# Mutating a nanobody against a bacterial DUF2846 domain-containing protein

The target, a bacterial DUF2846 domain-containing protein: MATGGTLILERNSERDIKFRDMYVLVDDMPEENVLFGQSLEVPLAPGEHRLRITNRLFHDEATFTVHEGETVRFTGINVLKPGVLNLVAMASGGVVYKPVLERN

The starting nanobody, numbered sequentially along the chain: QVQLQESGGGLVQAGGSLRLSCAASGTTVSSYAMGWYRQAPGKERELVAGINRNGVLRYADSVKSRFTISRDNAKNTVYLQMNSLKPEDTAVYYCAANPSLNSIPAYWGQGTQVTVSS

Modelled complex:
Amino acid sequence: MATGGTLILERNSERDIKFRDMYVLVDDMPEENVLFGQSLEVPLAPGEHRLRITNRLFHDEATFTVHEGETVRFTGINVLKPGVLNLVAMASGGVVYKPVLERN
Amino acid sequence: QVQLQESGGGLVQAGGSLRLSCAASGTTVSSYAMGWYRQAPGKERELVAGINRNGVLRYADSVKSRFTISRDNAKNTVYLQMNSLKPEDTAVYYCAANPSLNSIPAYWGQGTQVTVSS
């Protein structure tokens, strides 16, 4: 008997910086490091759930409800952060990016 | 000691299907994150599909909707069902085990060749 739905998180946006890690947490589950060009499929019980993505400095988070048989989809994007944060990253030899969740 | 043995590879025409099996010994497949990786000549080994201890699935976009990973705890075996095969899927396929899918796996099988002809 099917007893829930599915969360899908995809990492495939053209805006993604691509080569940086994205750590994905669903509720209290262990985190998964989802690389660009990968997706997660997470079976979930019906009800309210929490999805969080982080690069260890910044995060984004969404709550969502899963109904029986439903697929809920998000895209996770490591978006390059322009402006003053780019100056700090350039001084340190890196780039600054923020994780962004978009519900599909 | 954890040992992984792949089977099910072979030659198949484009559009065809194969099912790879990975039998584990020295541990249970539910105790590890299990993954299928592939390596084509001249390319880096890439994760194709994985299943973590909580049943979370991970897929490369290149195989999404065509390949399915599954785990049979009773047979201590992980499967990769490969449908709608393309010549680009030609590679050596490795079963691997690690505490998580977040790092290079600690345990590897010997690999099984999959060749997809046009």

All structures and binding effects described here are predicted by computation, not measured.

1. With N54V in CDR2, the candidate is expected to be a stronger binder than the starting nanobody. N54 only grazes target P30, whereas valine packs against it, and binder D61 gains contact with target Q38. A small nonpolar side chain probably suits the proline ring better than an amide does. This candidate becomes the parent.

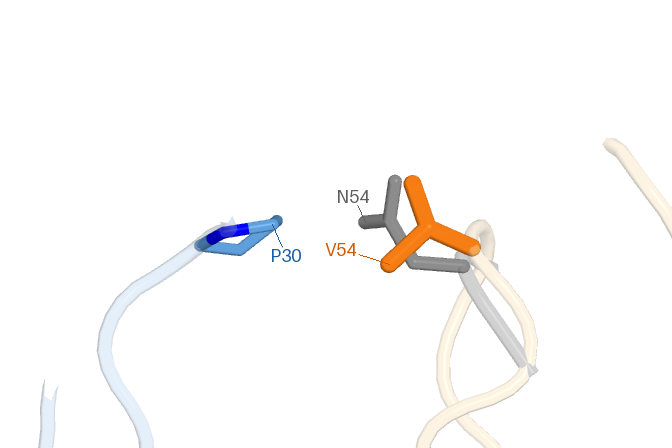
N54V beside target P30, with the old side chain in gray, the new one in orange and target residues in blue. Each close-up shows one of several predicted models, with close polar atoms joined by dashes; a bond that most other predictions lack is treated as absent in the text.

2. N102S, in CDR3, is expected to give a much weaker binder than the parent. N102 hydrogen-bonds to the backbone of target E31 and N33 and rests against E32 and N33. Serine keeps no lasting contact, probably because it is too short to reach these partners. N102 stays.

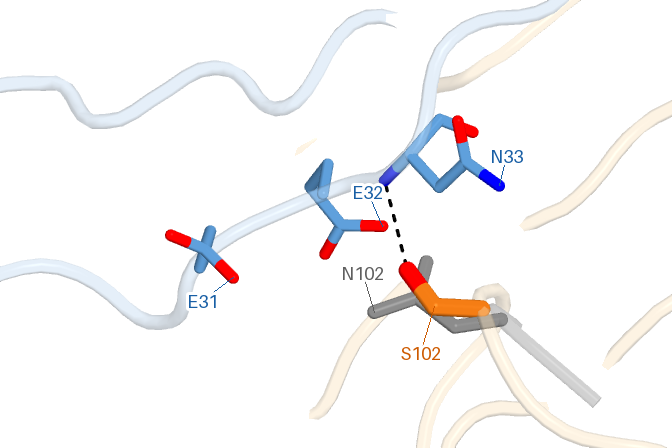
N102S with target E31, E32 and N33.

3. The next candidate carries L101P in CDR3 and is expected to bind more weakly. Leucine and proline both just brush target E32, so the contacts do not explain the difference. Proline restricts the backbone and may disturb the loop beside binder N102. The mutation is dropped.

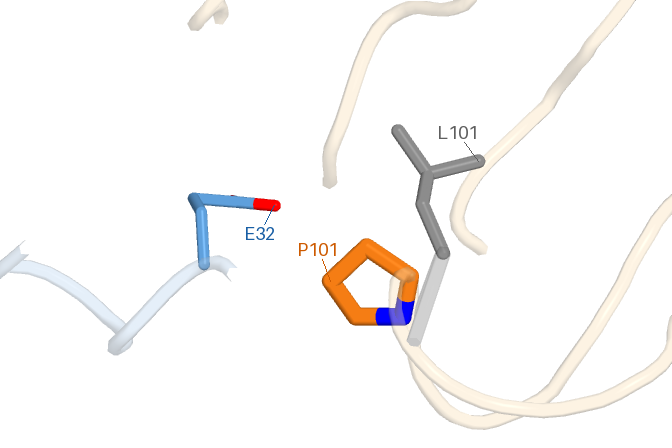
L101P near target E32.

4. L57W in CDR2 makes for a much weaker expected binder. L57 forms a backbone-to-backbone hydrogen bond with target E41, a strand residue, and also packs against it. With tryptophan, the complex cannot be modelled reliably. The large ring may interfere with backbone pairing, though that is only an inference. Leucine is kept.

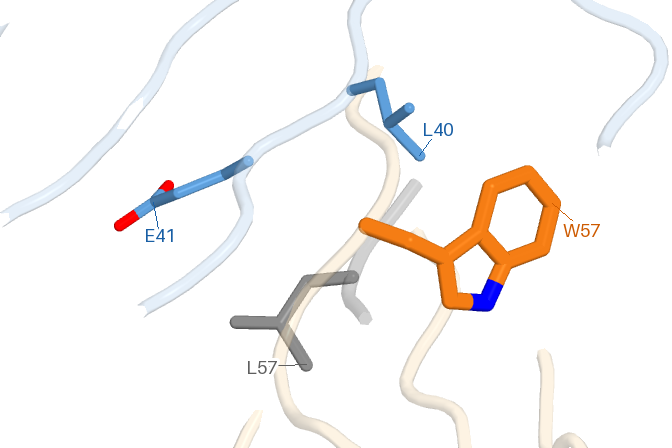
L57W alongside target L40 and E41.

5. Introducing N52Y into CDR2 is also expected to weaken binding greatly. N52 lies against target E32 and hydrogen-bonds to it, while the tyrosine candidate has no dependable binding position. A compact amide plausibly fits beside this glutamate in a way an aromatic ring cannot. The parent is unchanged.

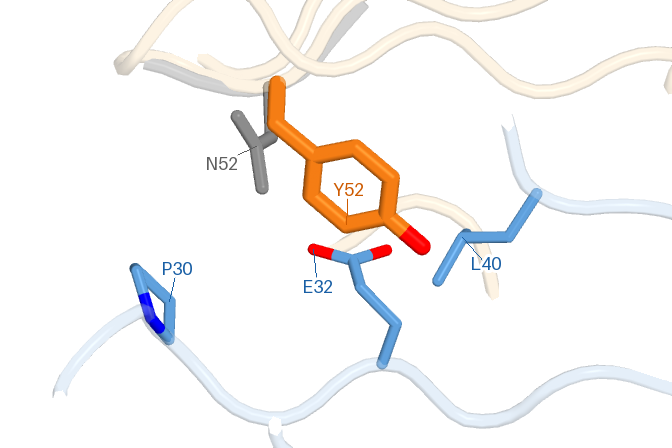
N52Y, laid onto the parent's pose, with target P30, E32 and L40.

6. A candidate with G55Y in CDR2 is expected to be a far weaker binder. G55 makes only glancing contact with target E41 and P43, and tyrosine leaves the placement of the nanobody uncertain. Glycine can adopt backbone angles that other residues resist, so it may matter for the shape of the loop. It is retained.

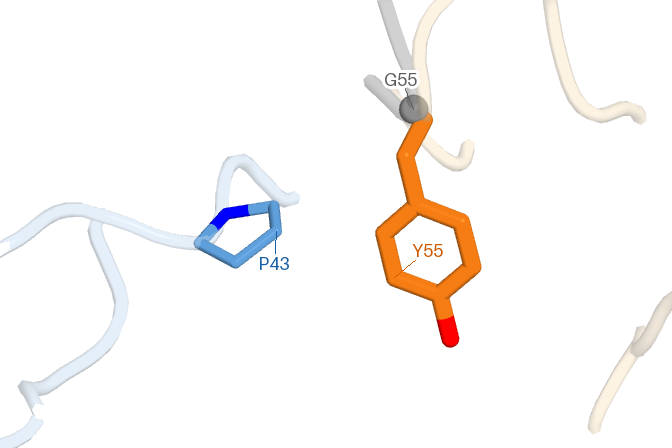
G55Y next to target P43.

7. With N102R in CDR3, a much weaker binder is expected. Arginine packs against target Y23 and forms a salt bridge with E31, but gives up the hydrogen bonds to the target backbone and approaches the positively charged target R56. Binder Y59 gains packing on target E41, while binder N52 and D61 lose theirs on E32 and Q38. As with serine, losing the amide's bonds is a likely cost, perhaps compounded here by repulsion. The candidate is discarded.

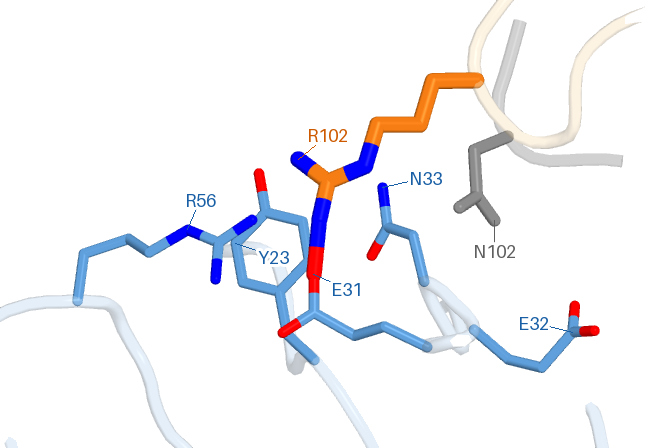
N102R among target Y23, E31, E32, N33 and R56.

8. G55F, in CDR2, is expected to produce a far weaker binder than the parent. Phenylalanine skims target E41 and P43 just as glycine does, and binder R58 loses its hydrogen bond to target Q38. The ring adds no useful packing and, like tyrosine, may strain the loop. Glycine remains.

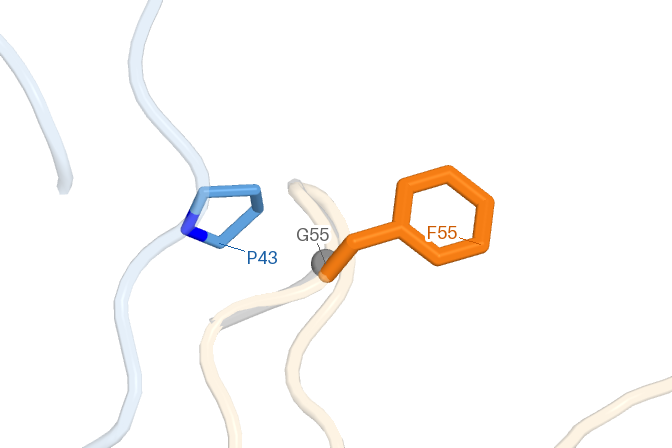
G55F next to target P43.

9. The CDR2 mutation Y59R yields a candidate expected to be a weaker binder. Arginine preserves tyrosine's backbone pairing with target S39 and adds a salt bridge to E41. However, binder N52 stops packing on target E32, and binder R58 loses its hydrogen bond to Q38. The new charge pair apparently does not make up for these losses, and Y59 stays.

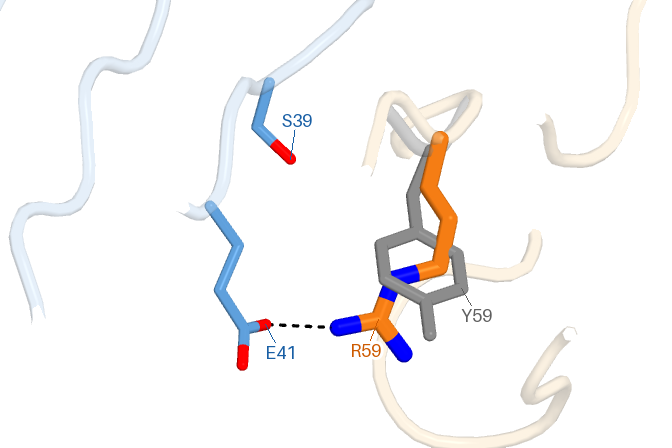
Y59R with target S39 and E41.

10. V56F in CDR2 is expected to make the nanobody a much weaker binder. Valine sits on target L40 and V42, and phenylalanine extends that contact to V26 and M29. Binder Y59 gains packing on target E41, but binder L57 loses it, and binder R58 loses both its bond to Q38 and its packing on L40. The larger side chain may displace its neighbors. The mutation is not kept.

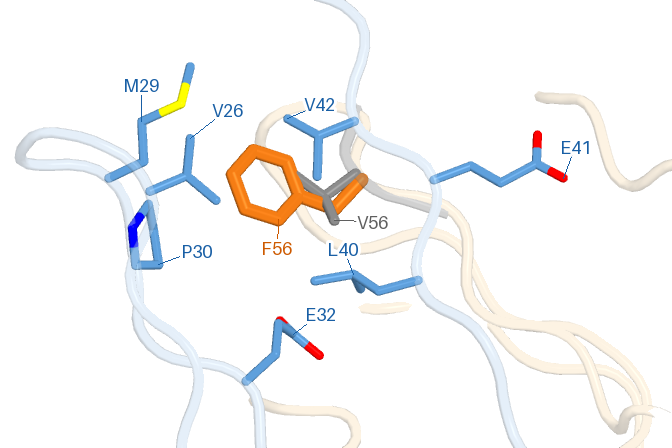
V56F facing target V26, M29, L40 and V42.

11. For V56L, at the same CDR2 position, the expectation is again a much weaker binder. Leucine adds target M29 to valine's contacts with L40 and V42, while binder R58 again loses its packing on L40. Both substitutions suggest that this hydrophobic patch favors valine's compact, branched shape over a longer reach. V56 is retained.

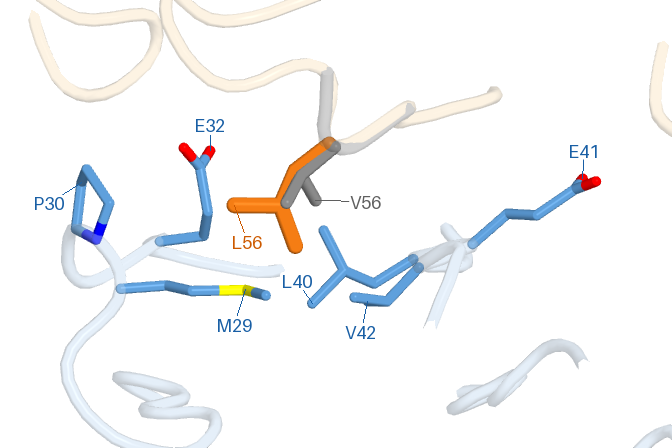
V56L facing target M29, L40 and V42.

12. The candidate with R58L in CDR2 is expected to be a stronger binder. Leucine keeps arginine's packing on target Q38 and L40, but gives up a salt bridge to E32 and hydrogen bonds to Q38 and the N33 backbone. Elsewhere in the binder, Y59 gains packing on target E41, D61 a hydrogen bond to S39, and L101 a backbone hydrogen bond to E32. Binder L57 loses its packing on E41, and binder N102 its contacts with E31 and E32. A nonpolar side chain may suit the surface around target L40 better, while letting neighbors settle into new bonds. This candidate, carrying N54V and R58L, becomes the parent.

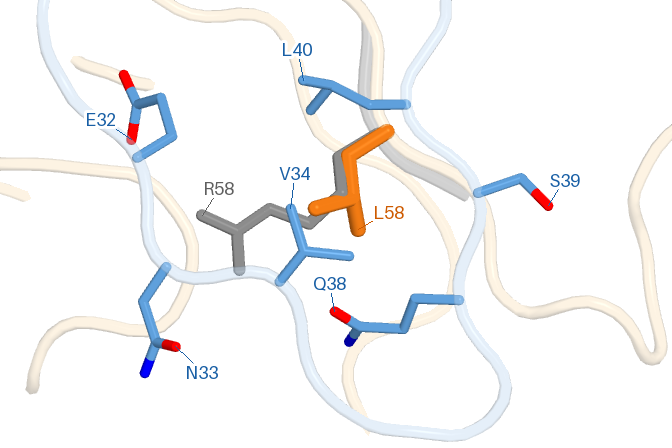
R58L with target E32, N33, Q38 and L40.

13. Compared with the new parent, L58N in CDR2 is expected to give a weaker binder. Asparagine still touches target L40, and trades packing on Q38 for hydrogen bonds to Q38 and the S39 backbone. Binder V56 and L57 gain packing on target M29 and E41, respectively. Yet binder Y59 loses its packing on E41, and the framework residues D61 and K64 lose their bonds to target S39. As with arginine, polar bonds here seem worth less than a nonpolar fit. Leucine stays.

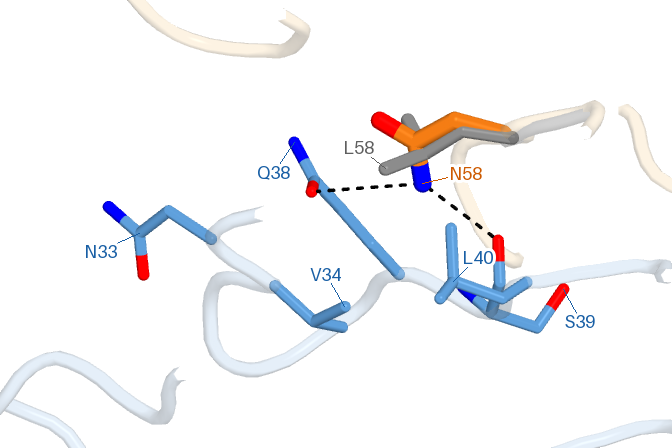
L58N with target Q38, S39 and L40.

14. L58I leaves the expected binding about the same. Isoleucine packs on target Q38 and L40 as leucine does and also reaches V34, while binder V54 loses contact with target M29. Either branched hydrophobic residue seems to suit this CDR2 position. With no clear gain, the parent keeps leucine.

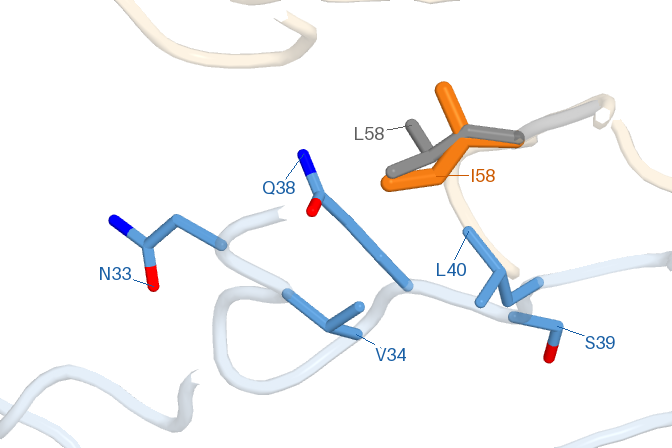
L58I against target V34, Q38 and L40.

15. A weaker binder is expected from N52F in CDR2. Phenylalanine packs on target E32 and L40 but cannot make asparagine's hydrogen bond to E32. Binder V54 and V56 lose packing on target M29 and L40, respectively, and binder L101 loses its backbone bond to E32. Together with the tyrosine candidate, this suggests that a ring crowds a site suited to a small polar group. N52 is kept.

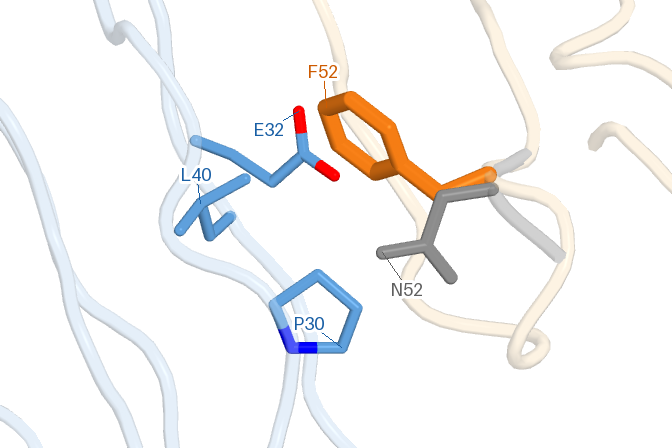
N52F with target P30, E32 and L40.

16. Placing N102L in CDR3 gives a candidate expected to be a far weaker binder. In this parent, N102 hydrogen-bonds to target Q38 and the N33 backbone and packs on N33 and L35. Leucine retains only the packing on N33. Binder L58 picks up target V34, but binder L101 loses its bond to E32. Leucine is close to asparagine in size, so the amide's hydrogen bonding appears to be what matters. The mutation is dropped.

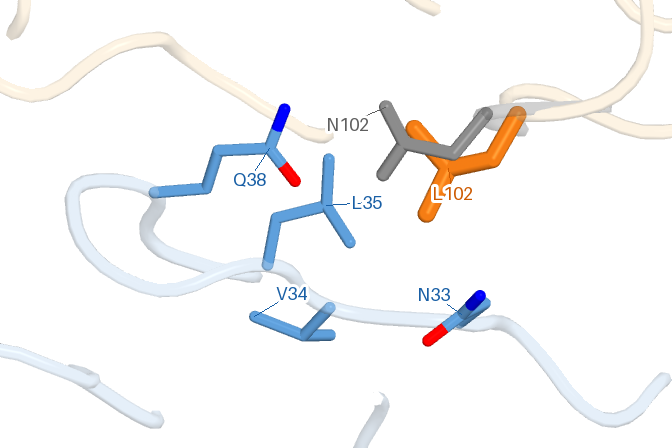
N102L with target N33, L35 and Q38.

17. With R53G in CDR2, the candidate is expected to bind about as well as the parent. Arginine only brushes target P30, and glycine makes no persistent contact, so this side chain seems to contribute little. The parent keeps R53.

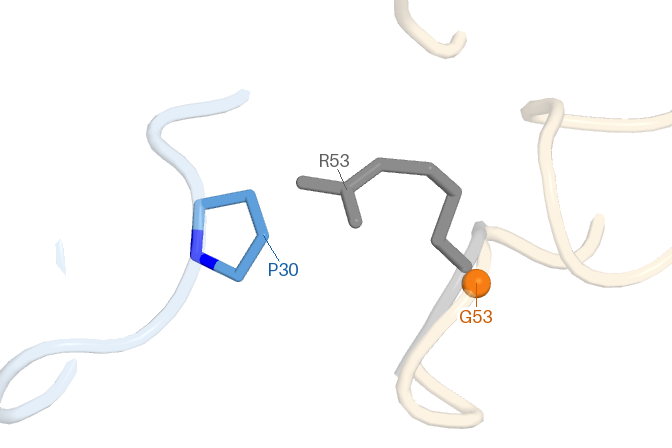
R53G near target P30.

18. N98A, in CDR3, makes essentially no difference to expected binding. Neither asparagine nor alanine contacts the target consistently, which fits a position outside the interface. The mutation is not carried forward.

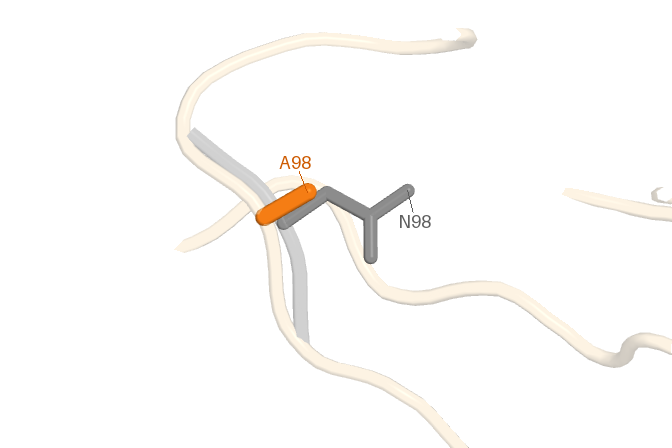
N98A, with no target residue close enough to be drawn.

The best design is candidate 12, which combines N54V and R58L. It is expected to be a much stronger binder than the starting nanobody, and its interface is predicted with confidence.

Its sequence: QVQLQESGGGLVQAGGSLRLSCAASGTTVSSYAMGWYRQAPGKERELVAGINRVGVLLYADSVKSRFTISRDNAKNTVYLQMNSLKPEDTAVYYCAANPSLNSIPAYWGQGTQVTVSS

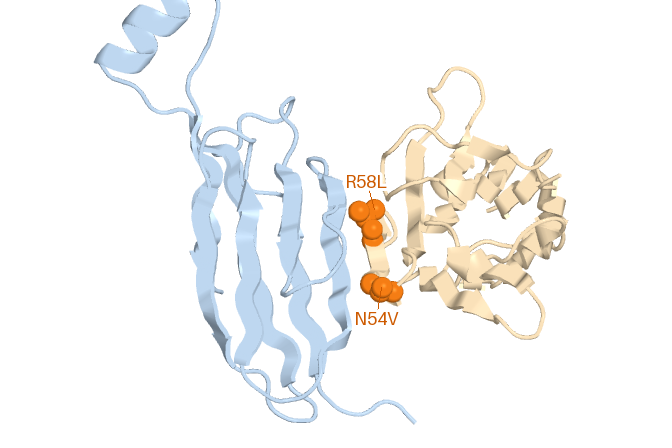
The final complex, with the target in pale blue, the binder in pale orange and the side chains that differ from the start as orange spheres.

For this target, the predictions favor a binder that pairs its backbone with the strand running from G37 to E41. Binder L57, Y59 and D61 make these bonds to target E41, S39 and G37, respectively. Binder D61 and K64 add hydrogen bonds to target S39, and K64 forms a salt bridge with E10, although neither framework position is varied here.

Beside that strand, modest hydrophobic side chains are favored: valine at binder position 54 against target M29 and P30, valine at 56 against L40 and V42, and leucine or isoleucine at 58 against Q38 and L40. Two polar positions favor asparagine, with binder N52 bonding to target E32, and binder N102 to Q38 and the N33 backbone. Binder positions 53 and 98 tolerate the smaller residues tried.

The predictions argue against aromatic rings at binder positions 52, 55 and 57, enlarging V56, proline at 101, and replacing N102 with serine, arginine or leucine. They also disfavor arginine at 58 and 59, despite its salt bridges to the target's glutamates. An added contact is best judged together with what its neighbors lose.